# Point mutations in a minibinder against deoxyguanosine kinase

The binder covers a largely helical face of tetrapod deoxyguanosine kinase, where hydrophobic side chains lie among polar and charged ones. It also reaches a neighboring strand and a loop near the target's N-terminus. The binder itself has 72 residues and three helices.

Target sequence: MAAGRVFLRRIRAPFCYMAQSPLEGAPSSRGLHAGCGPRRLSIEGNIAVGKSSFVKLLTKTYPEWHIATEPVATWQNIQALGTQKDSATQSIGNLLDMMYREPTRWSYTFQTVSFMSRLKIQLEPFPENLLQAKKPVQIFERSVYSDRYIFAKNLFENGSLSDIEWHIYQDWHSFLLQEFASRLKLHGFIYLQATPQVCLKRLYLRAREEEKGIELAYLEQLHGQHEAWFIHKTTKPHFEALQNIPVLVLDVNDDFSEEVTKQEELMRKVKTFVKNL

Starting binder sequence: MTKEEFKEDIKILMKMISEFTDEQKEVLLKFQENVAEEIDDEELKEFYFKLINEFKAGNKELTQKIIDEANQ

Backbone model:
């Protein structure tokens, strides 16, 4: 049955596409990005670290900031082109669940979908009313960069992505980020740091059906990837722009959802961090 | 990845590409042409190039027909 798997064995997607695509046209001196655009940040962290609770707290505390959440609903009800009868309502199923149940089949598809759906969100125009704010801030729930350098990289290293799949994924990621580079700039990362054991406890308590099979070992792998990038600085991203992006590390091992003093401390650190960007 | 798995992924990918702006679609499909060029299986390569070309032309009905025929 493995014989059909090698139809792409010699893939060498060229990196010959230059950053001179018409889609990236040179910014004019009168453009919206003449140094006054929004500050863009990404919130990063392991599965079940408390990112959703943190995002809710940010929204409540700083309602003037624009927060773009992950398109999880898209992943839970993935669509495909089908027959004419099927196209309007065709659902393939829950891609997140499929990836966890059968990672060698669905990891490439999931990482491609998650990257593409996140790219689409990051390419959307910033709402005009927020651009008129004195200090506009946009915050994303994870990033196209962590999609590659944390999650996809981990799936390759743990054997869930084949060499060919990893090669295609990286070429795709590099090409698209080069084509859209000016639109994807980030000014800071907020890393929510907690141990894998704390993440596992929180994962169990939120009891998502798709996540019931996740074990401590997988959370340990992802924790290691986050630590390598944001703490140890040993991850080597191919994009020079990523090398100097500031990182705010927030320890969230202690539950903050019911602790007002902790919430205020976290929000003060975020405000100070954003102010200094 | 098997031939059938690749066809499955293509249907998902093309649906996703269809939701981008026309400007963005052009960029996304340019990369897909590179992928199609690297396919070893001639039948699958021809299928993918034909699908990409019809999708670029904005022919939704013909694009859907090509997908339907490939599933037979």
């Amino acid at each position: 049955m493995a014989a059909g798997r090698v139809f792409l064995r010699r893939i060498r997607a060229p990196f010959c596409y230059m950053a001179q695509s018409p889609l990236e046209g040179a910014p004019s001196s009168r453009g919206l990005h003449a140094g006054c655009g929004p500050r863009r940040l990404s919130i990063e962290g392991n599965i079940a670290v408390g990112k959703s609770s943190f995002v809710k707290l940010l929204t409540k505390t700083y309602p003037e900031w624009h927060i773009a959440t992950e398109p999880v609903a898209t992943w839970q009800n993935i669509q495909a082109l089908g027959t004419q009868k099927d196209s309007a309502t065709q659902s393939i199923g829950n891609l997140l669940d499929m990836m966890y149940r059968e990672p060698t089949r669905w990891s490439y598809t999931f990482q491609t979908v998650s990257f593409m759906s996140r790219l689409k969100i990051q390419l959307e125009p910033f709402p005009e009313n927020l651009l008129q704010a004195k200090k506009p801030v946009q915050i994303f729930e994870r990033s196209v960069y962590s999609d590659r350098y944390i999650f996809a990289k981990n799936l390759f290293e743990n054997g869930s992505l084949s060499d060919i799949e990893w090669h295609i994924y990286q070429d795709w990621h590099s090409f698209l980020l080069q084509e859209f580079a000016s639109r994807l700039k980030l000014h800071g990362f907020i890393y929510l740091q907690a141990t894998p054991q704390v993440c596992l406890k929180r994962l169990y308590l939120r009891a998502r059906e798709e996540e019931k099979g996740i074990e401590l070992a997988y959370l340990e792998q992802l924790h290691g990837q986050h630590e390598a990038w944001f703490i140890h600085k040993t991850t080597k991203p191919h994009f020079e722009a990523l090398q100097n992006i500031p990182v705010l590390v927030l320890d969230v091992n202690d539950d903050f959802s019911e602790e007002v003093t902790k919430q205020e401390e976290l929000m003060r650190k975020v405000k100070t961090f954003v102010k200094n960007l | 990845m098997t031939k059938e798995e690749f066809k499955e992924d293509i249907k998902i990918l093309m649906k996703m590409i269809s939701e981008f702006t026309d400007e963005q679609k052009e960029v996304l499909l340019k990369f897909q042409e590179n992928v199609a060029e690297e396919i070893d299986d001639e039948e699958l390569k021809e299928f993918y190039f034909k699908l990409i070309n019809e999708f670029k032309a904005g022919n939704k009905e013909l694009t859907q027909k090509i997908i339907d025929e490939a599933n037979q």

All structures, and all verdicts on whether a mutation helps, harms or preserves binding, come from computation rather than measurement. Each mutant is compared with its parent, the best design up to that point.

(1) Ile12Asn is predicted to bind much worse. In the first helix of the parent, Ile12 rests against the target's Ile78 and Ile92, whereas the mutant has no reliably modelled position on the target. A polar amide is probably a poor partner for these hydrocarbon side chains.

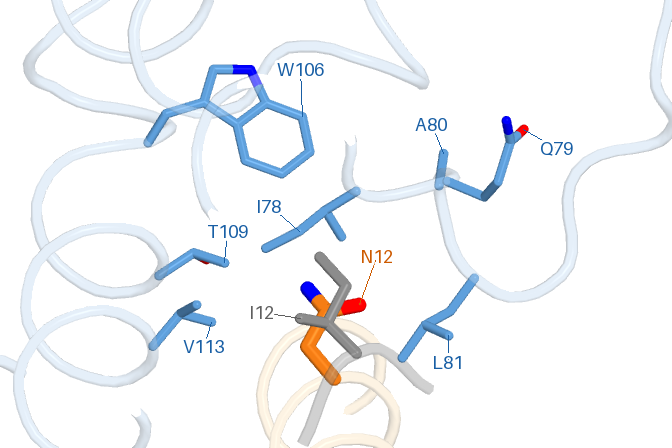
Ile12Asn, with the old side chain in gray, the new one in orange, and target residues including Ile78, Leu81, Trp106 and Thr109 in blue. Dashes in these pictures mark polar contacts in a single prediction; the text goes by what most predictions agree on, which may be fewer bonds.

(2) Phe31Arg leaves predicted binding about the same and is not retained. Phe31, in the second helix, lies against the target's Asp171, Trp172 and Phe175. Arginine keeps the aromatic neighbors and forms a salt bridge with Asp171. However, binder Val27 loses target Phe180, and binder Leu28 loses target Met116 and Leu176, which may offset the new charge pair.

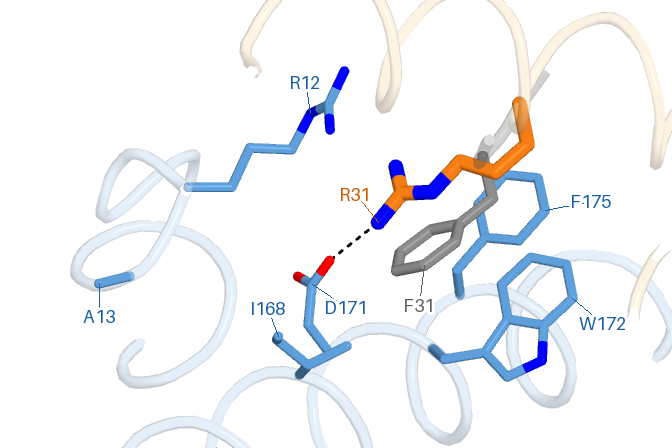
Phe31Arg beside target Ile168, Asp171, Trp172 and Phe175.

(3) Ile12Asp is a much poorer predicted binder. The parent's contacts with target Ile78 and Ile92 again give way to a complex that cannot be modelled with confidence. Stripping water from a carboxylate is costly, and the result supports the inference that this site needs a nonpolar side chain.

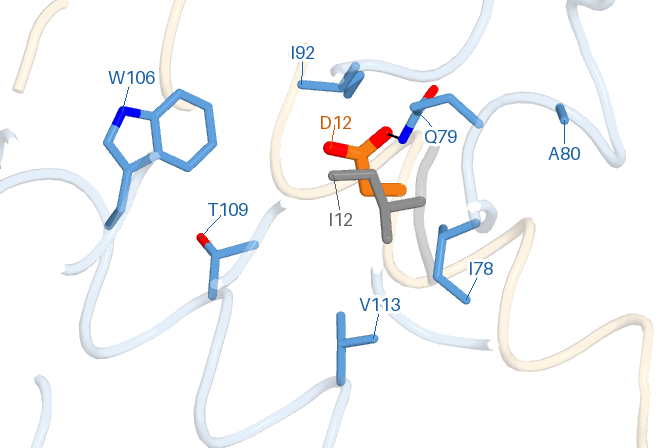
Ile12Asp with target Ile78, Ile92, Trp106 and Thr109.

(4) Asp68Gly has little effect on predicted binding, so the parent stands. Asp68, near the end of the third helix, touches target Thr83, while glycine makes no consistent contact with the target. This peripheral interaction appears dispensable.

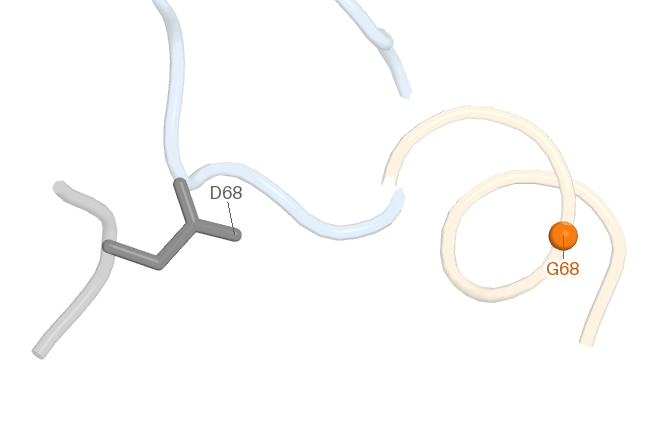
Asp68Gly, with the old binder superimposed on the new pose and no target residue near enough to draw.

(5) Asp41Leu is computed to be strongly unfavorable. Both side chains only graze target Phe7 from the loop between the second and third helices. Elsewhere, binder Ile12 gains target Thr109, binder Phe6 loses target Leu8, and binder Met16 loses target Met116. These shifts do not clearly explain so large an effect. The aspartate may help to shape the binder's own loop.

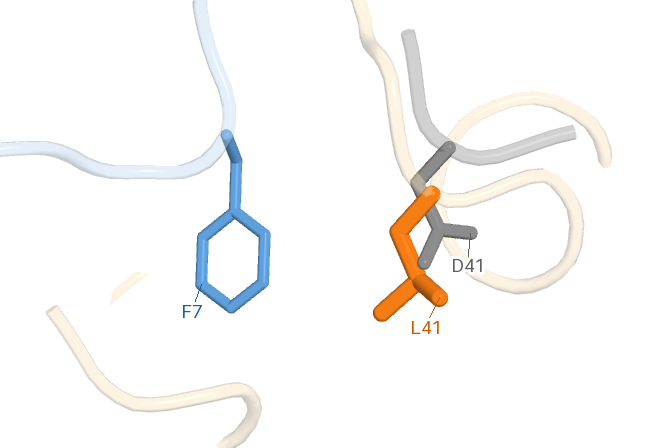
Asp41Leu next to target Phe7.

(6) Lys11Pro is predicted to bind about as well as the parent and is not adopted. Position 11, in the first helix, forms a main-chain hydrogen bond with target Leu81 in both designs. Proline has no amide hydrogen but can still accept a bond through its carbonyl, so the lysine side chain seems unnecessary here. Binder Glu38 gains a contact with target Arg10, and binder Phe6 loses target Leu8.

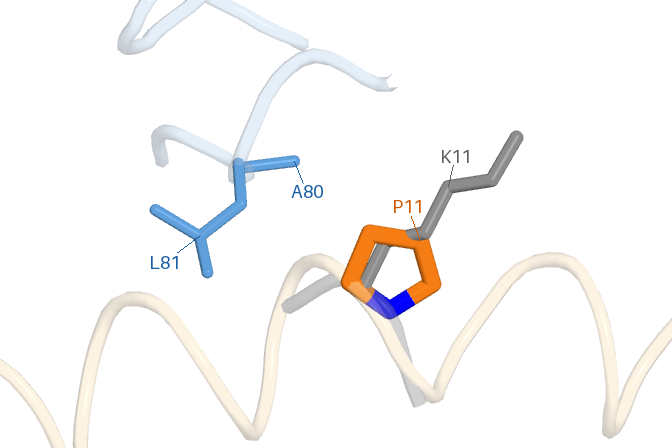
Lys11Pro alongside target Ala80 and Leu81.

(7) Predicted binding is much weaker with Phe20Met. Phe20 sits in the loop after the first helix and leans on target Met116 and Lys120, as does the methionine. Binder Glu19 even gains a salt bridge with target Lys120, although binder Phe6 and Ile39 both lose target Leu8, with Ile39 moving to target Phe7. Since position 20 keeps its partners, shape may be the cause: a flexible chain is unlikely to cover them as a broad, rigid ring does.

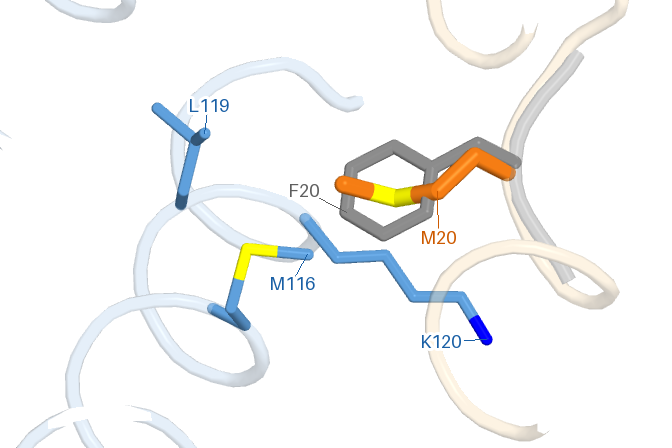
Phe20Met with target Met116, Leu119 and Lys120.

(8) Phe31Met is computed to be roughly neutral, and the parent is kept. Methionine meets the same target residues as phenylalanine, namely Asp171, Trp172 and Phe175, and binder Ile17 gains a contact with target Met116. Together with Phe31Arg, this suggests that a long side chain can lie along the target's aromatic rings without being aromatic itself.

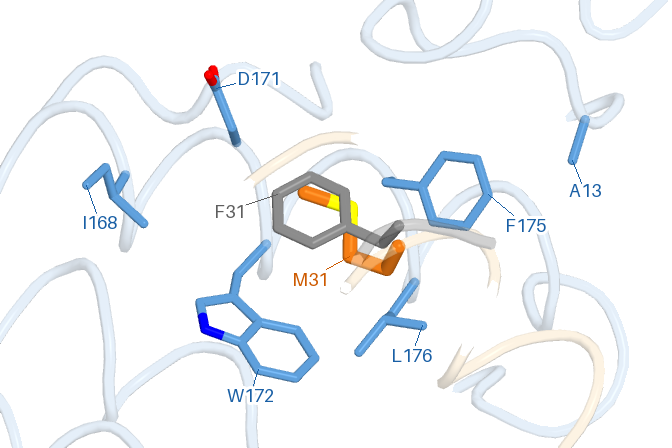
Phe31Met near target Asp171, Trp172, Phe175 and Leu176.

(9) Ile39Leu makes no appreciable difference to predicted binding and is set aside. Either isomer contacts target Leu8 from the loop after the second helix. This hydrophobic contact seems insensitive to where the side chain branches.

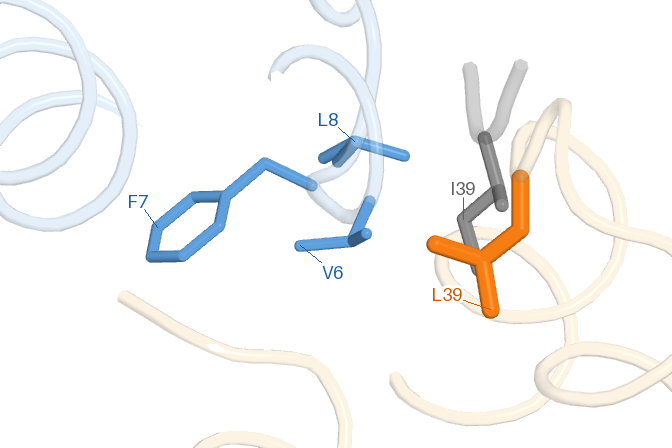
Ile39Leu beside target Val6, Phe7 and Leu8.

(10) Ile12Met is expected to be a weaker binder. Methionine keeps target Ile92 but exchanges Ile78 for Trp106, while binder Met1 gains a main-chain hydrogen bond with target Gly4. The penalty is smaller than for asparagine or aspartate. Nonpolar character therefore seems to meet only part of the requirement, with isoleucine's compact, branched shape supplying the rest.

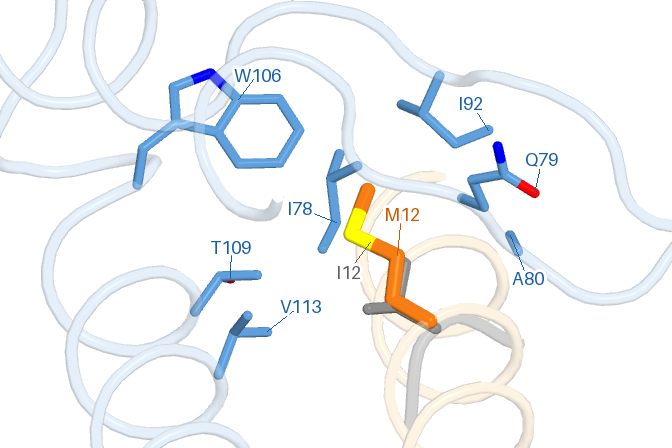
Ile12Met among target Ile78, Ile92, Trp106 and Val113.

(11) Phe20Ile is predicted to bind far worse. Where phenylalanine lies across target Met116 and Lys120, isoleucine yields no dependable model of the complex. Two different aliphatic replacements have thus fared badly, which points to a need for the ring's size and flatness beyond simple hydrophobicity.

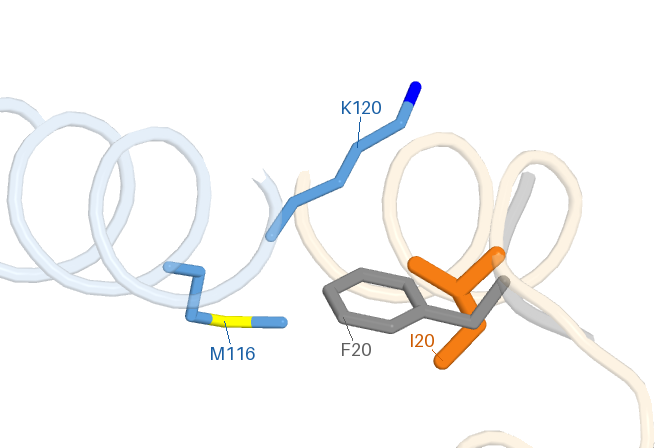
Phe20Ile with target Met116 and Lys120.

(12) Asp68Asn leaves predicted binding essentially unchanged and is not carried forward. Asparagine preserves the aspartate's contact with target Thr83 while removing the charge. Given the glycine result, neither the charge nor the side chain appears important at this edge.

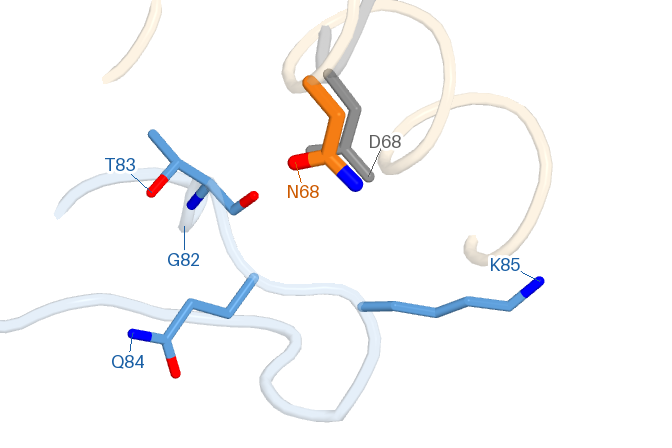
Asp68Asn near target Gly82, Thr83, Gln84 and Lys85.

(13) Leu28Asn is a better predicted binder and becomes the parent. Leu28, in the second helix, contacts target Met116 and Leu176. Asparagine stays against Leu176 and adds a hydrogen bond to target Trp172. Nearby, binder Leu13 gains target Thr112, and binder Met16 loses target Val113. The likely benefit is a polar partner for the tryptophan, whose ring NH can donate a hydrogen bond even in hydrophobic surroundings.

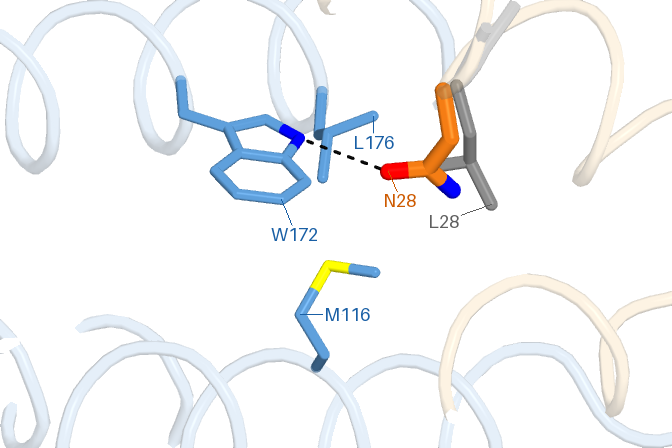
Leu28Asn with target Met116, Trp172 and Leu176.

(14) Asn28Tyr is computed to be unfavorable, so Asn28 stays. Tyrosine spreads across target Met116, Leu119, Trp172, Leu176 and Phe180 but gives up the hydrogen bond to Trp172. Binder Leu13 shifts from target Thr112 and Trp172 to Met116, binder Gln32 loses Trp172, and the backbone of binder Glu19 gains a hydrogen bond to target Lys120. The bulky ring may displace its neighbors, and its wider contact apparently does not repay the loss of the asparagine's bond.

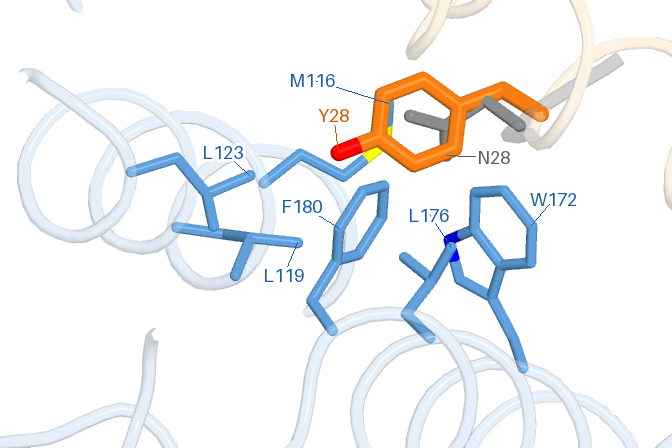
Asn28Tyr among target Met116, Leu119, Trp172, Leu176 and Phe180.

(15) With Met16Val, predicted binding is about equal to that of the Asn28 parent, which is kept. In that parent's first helix, Met16 touches target Met116 and Ser117. Valine holds Met116 and trades Ser117 for Val113. A smaller nonpolar side chain thus seems adequate here.

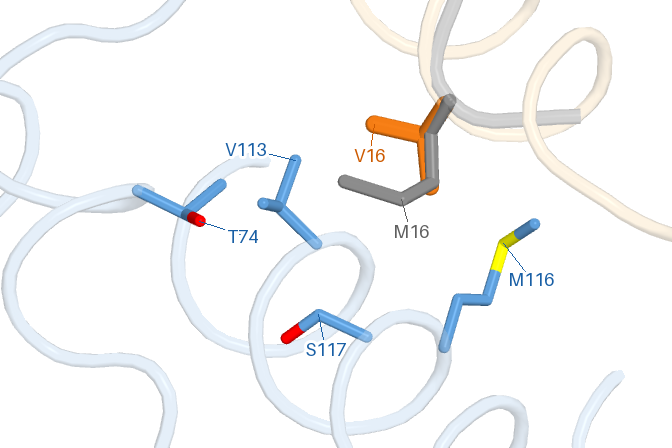
Met16Val near target Val113, Met116 and Ser117.

(16) Leu13Asn is expected to be a stronger binder and is retained together with Asn28. Leu13, in the first helix, rests on target Thr112 and Trp172. Asparagine remains against the tryptophan and forms a hydrogen bond with Thr112, plausibly satisfying a polar group that leucine could only cover. Binder Met1 and Lys3 also gain main-chain hydrogen bonds with target Val6 and Gly4, respectively, and binder Leu44 loses target Phe7. The gain may therefore not be entirely local.

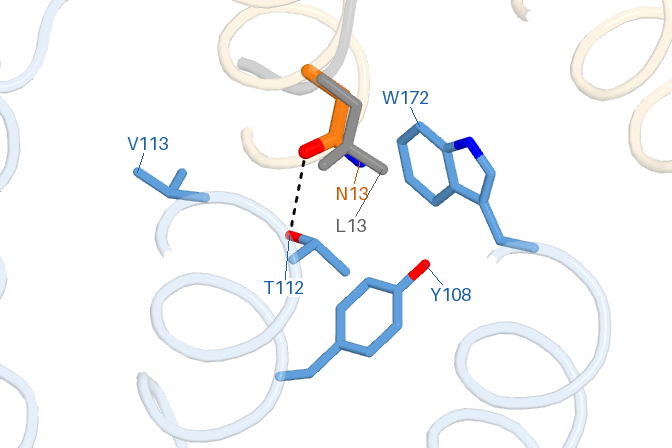
Leu13Asn with target Tyr108, Thr112, Val113 and Trp172.

The best design overall is Leu13Asn + Leu28Asn. It is predicted to bind much better than the starting design, and its interface is modelled with confidence.

Final binder sequence: MTKEEFKEDIKINMKMISEFTDEQKEVNLKFQENVAEEIDDEELKEFYFKLINEFKAGNKELTQKIIDEANQ

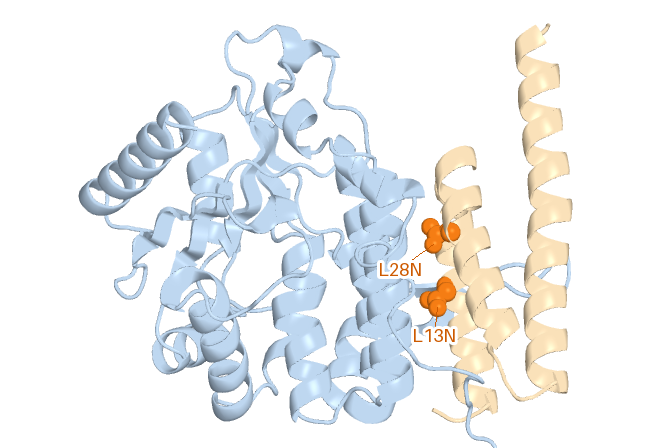
The final complex, with the target in pale blue, the binder in pale orange, and the side chains changed by Leu13Asn + Leu28Asn as orange spheres.

For this target, the predictions favor two hydrophobic anchors of particular shape: isoleucine at binder position 12, against target Ile78 and Ile92, and phenylalanine at binder position 20, against target Met116 and Lys120. They also favor small polar amides at binder positions 13 and 28, which hydrogen-bond to target Thr112 and Trp172, respectively. Asn13 was examined only in the presence of Asn28. In the final model, binder Glu8 and Asp9 form salt bridges with target Arg105, but these positions were not varied.

Binder position 31 accepts the long side chains tried, positions 16 and 39 accept alternative nonpolar ones, and the tested changes at 11 and 68 matter little. The predictions argue against polar or charged residues and, less strongly, methionine at 12, aliphatic replacements at 20, tyrosine in place of Asn28, and leucine in place of Asp41. Overall, they favor matching the shape and polarity of each site over simply increasing hydrophobic contact.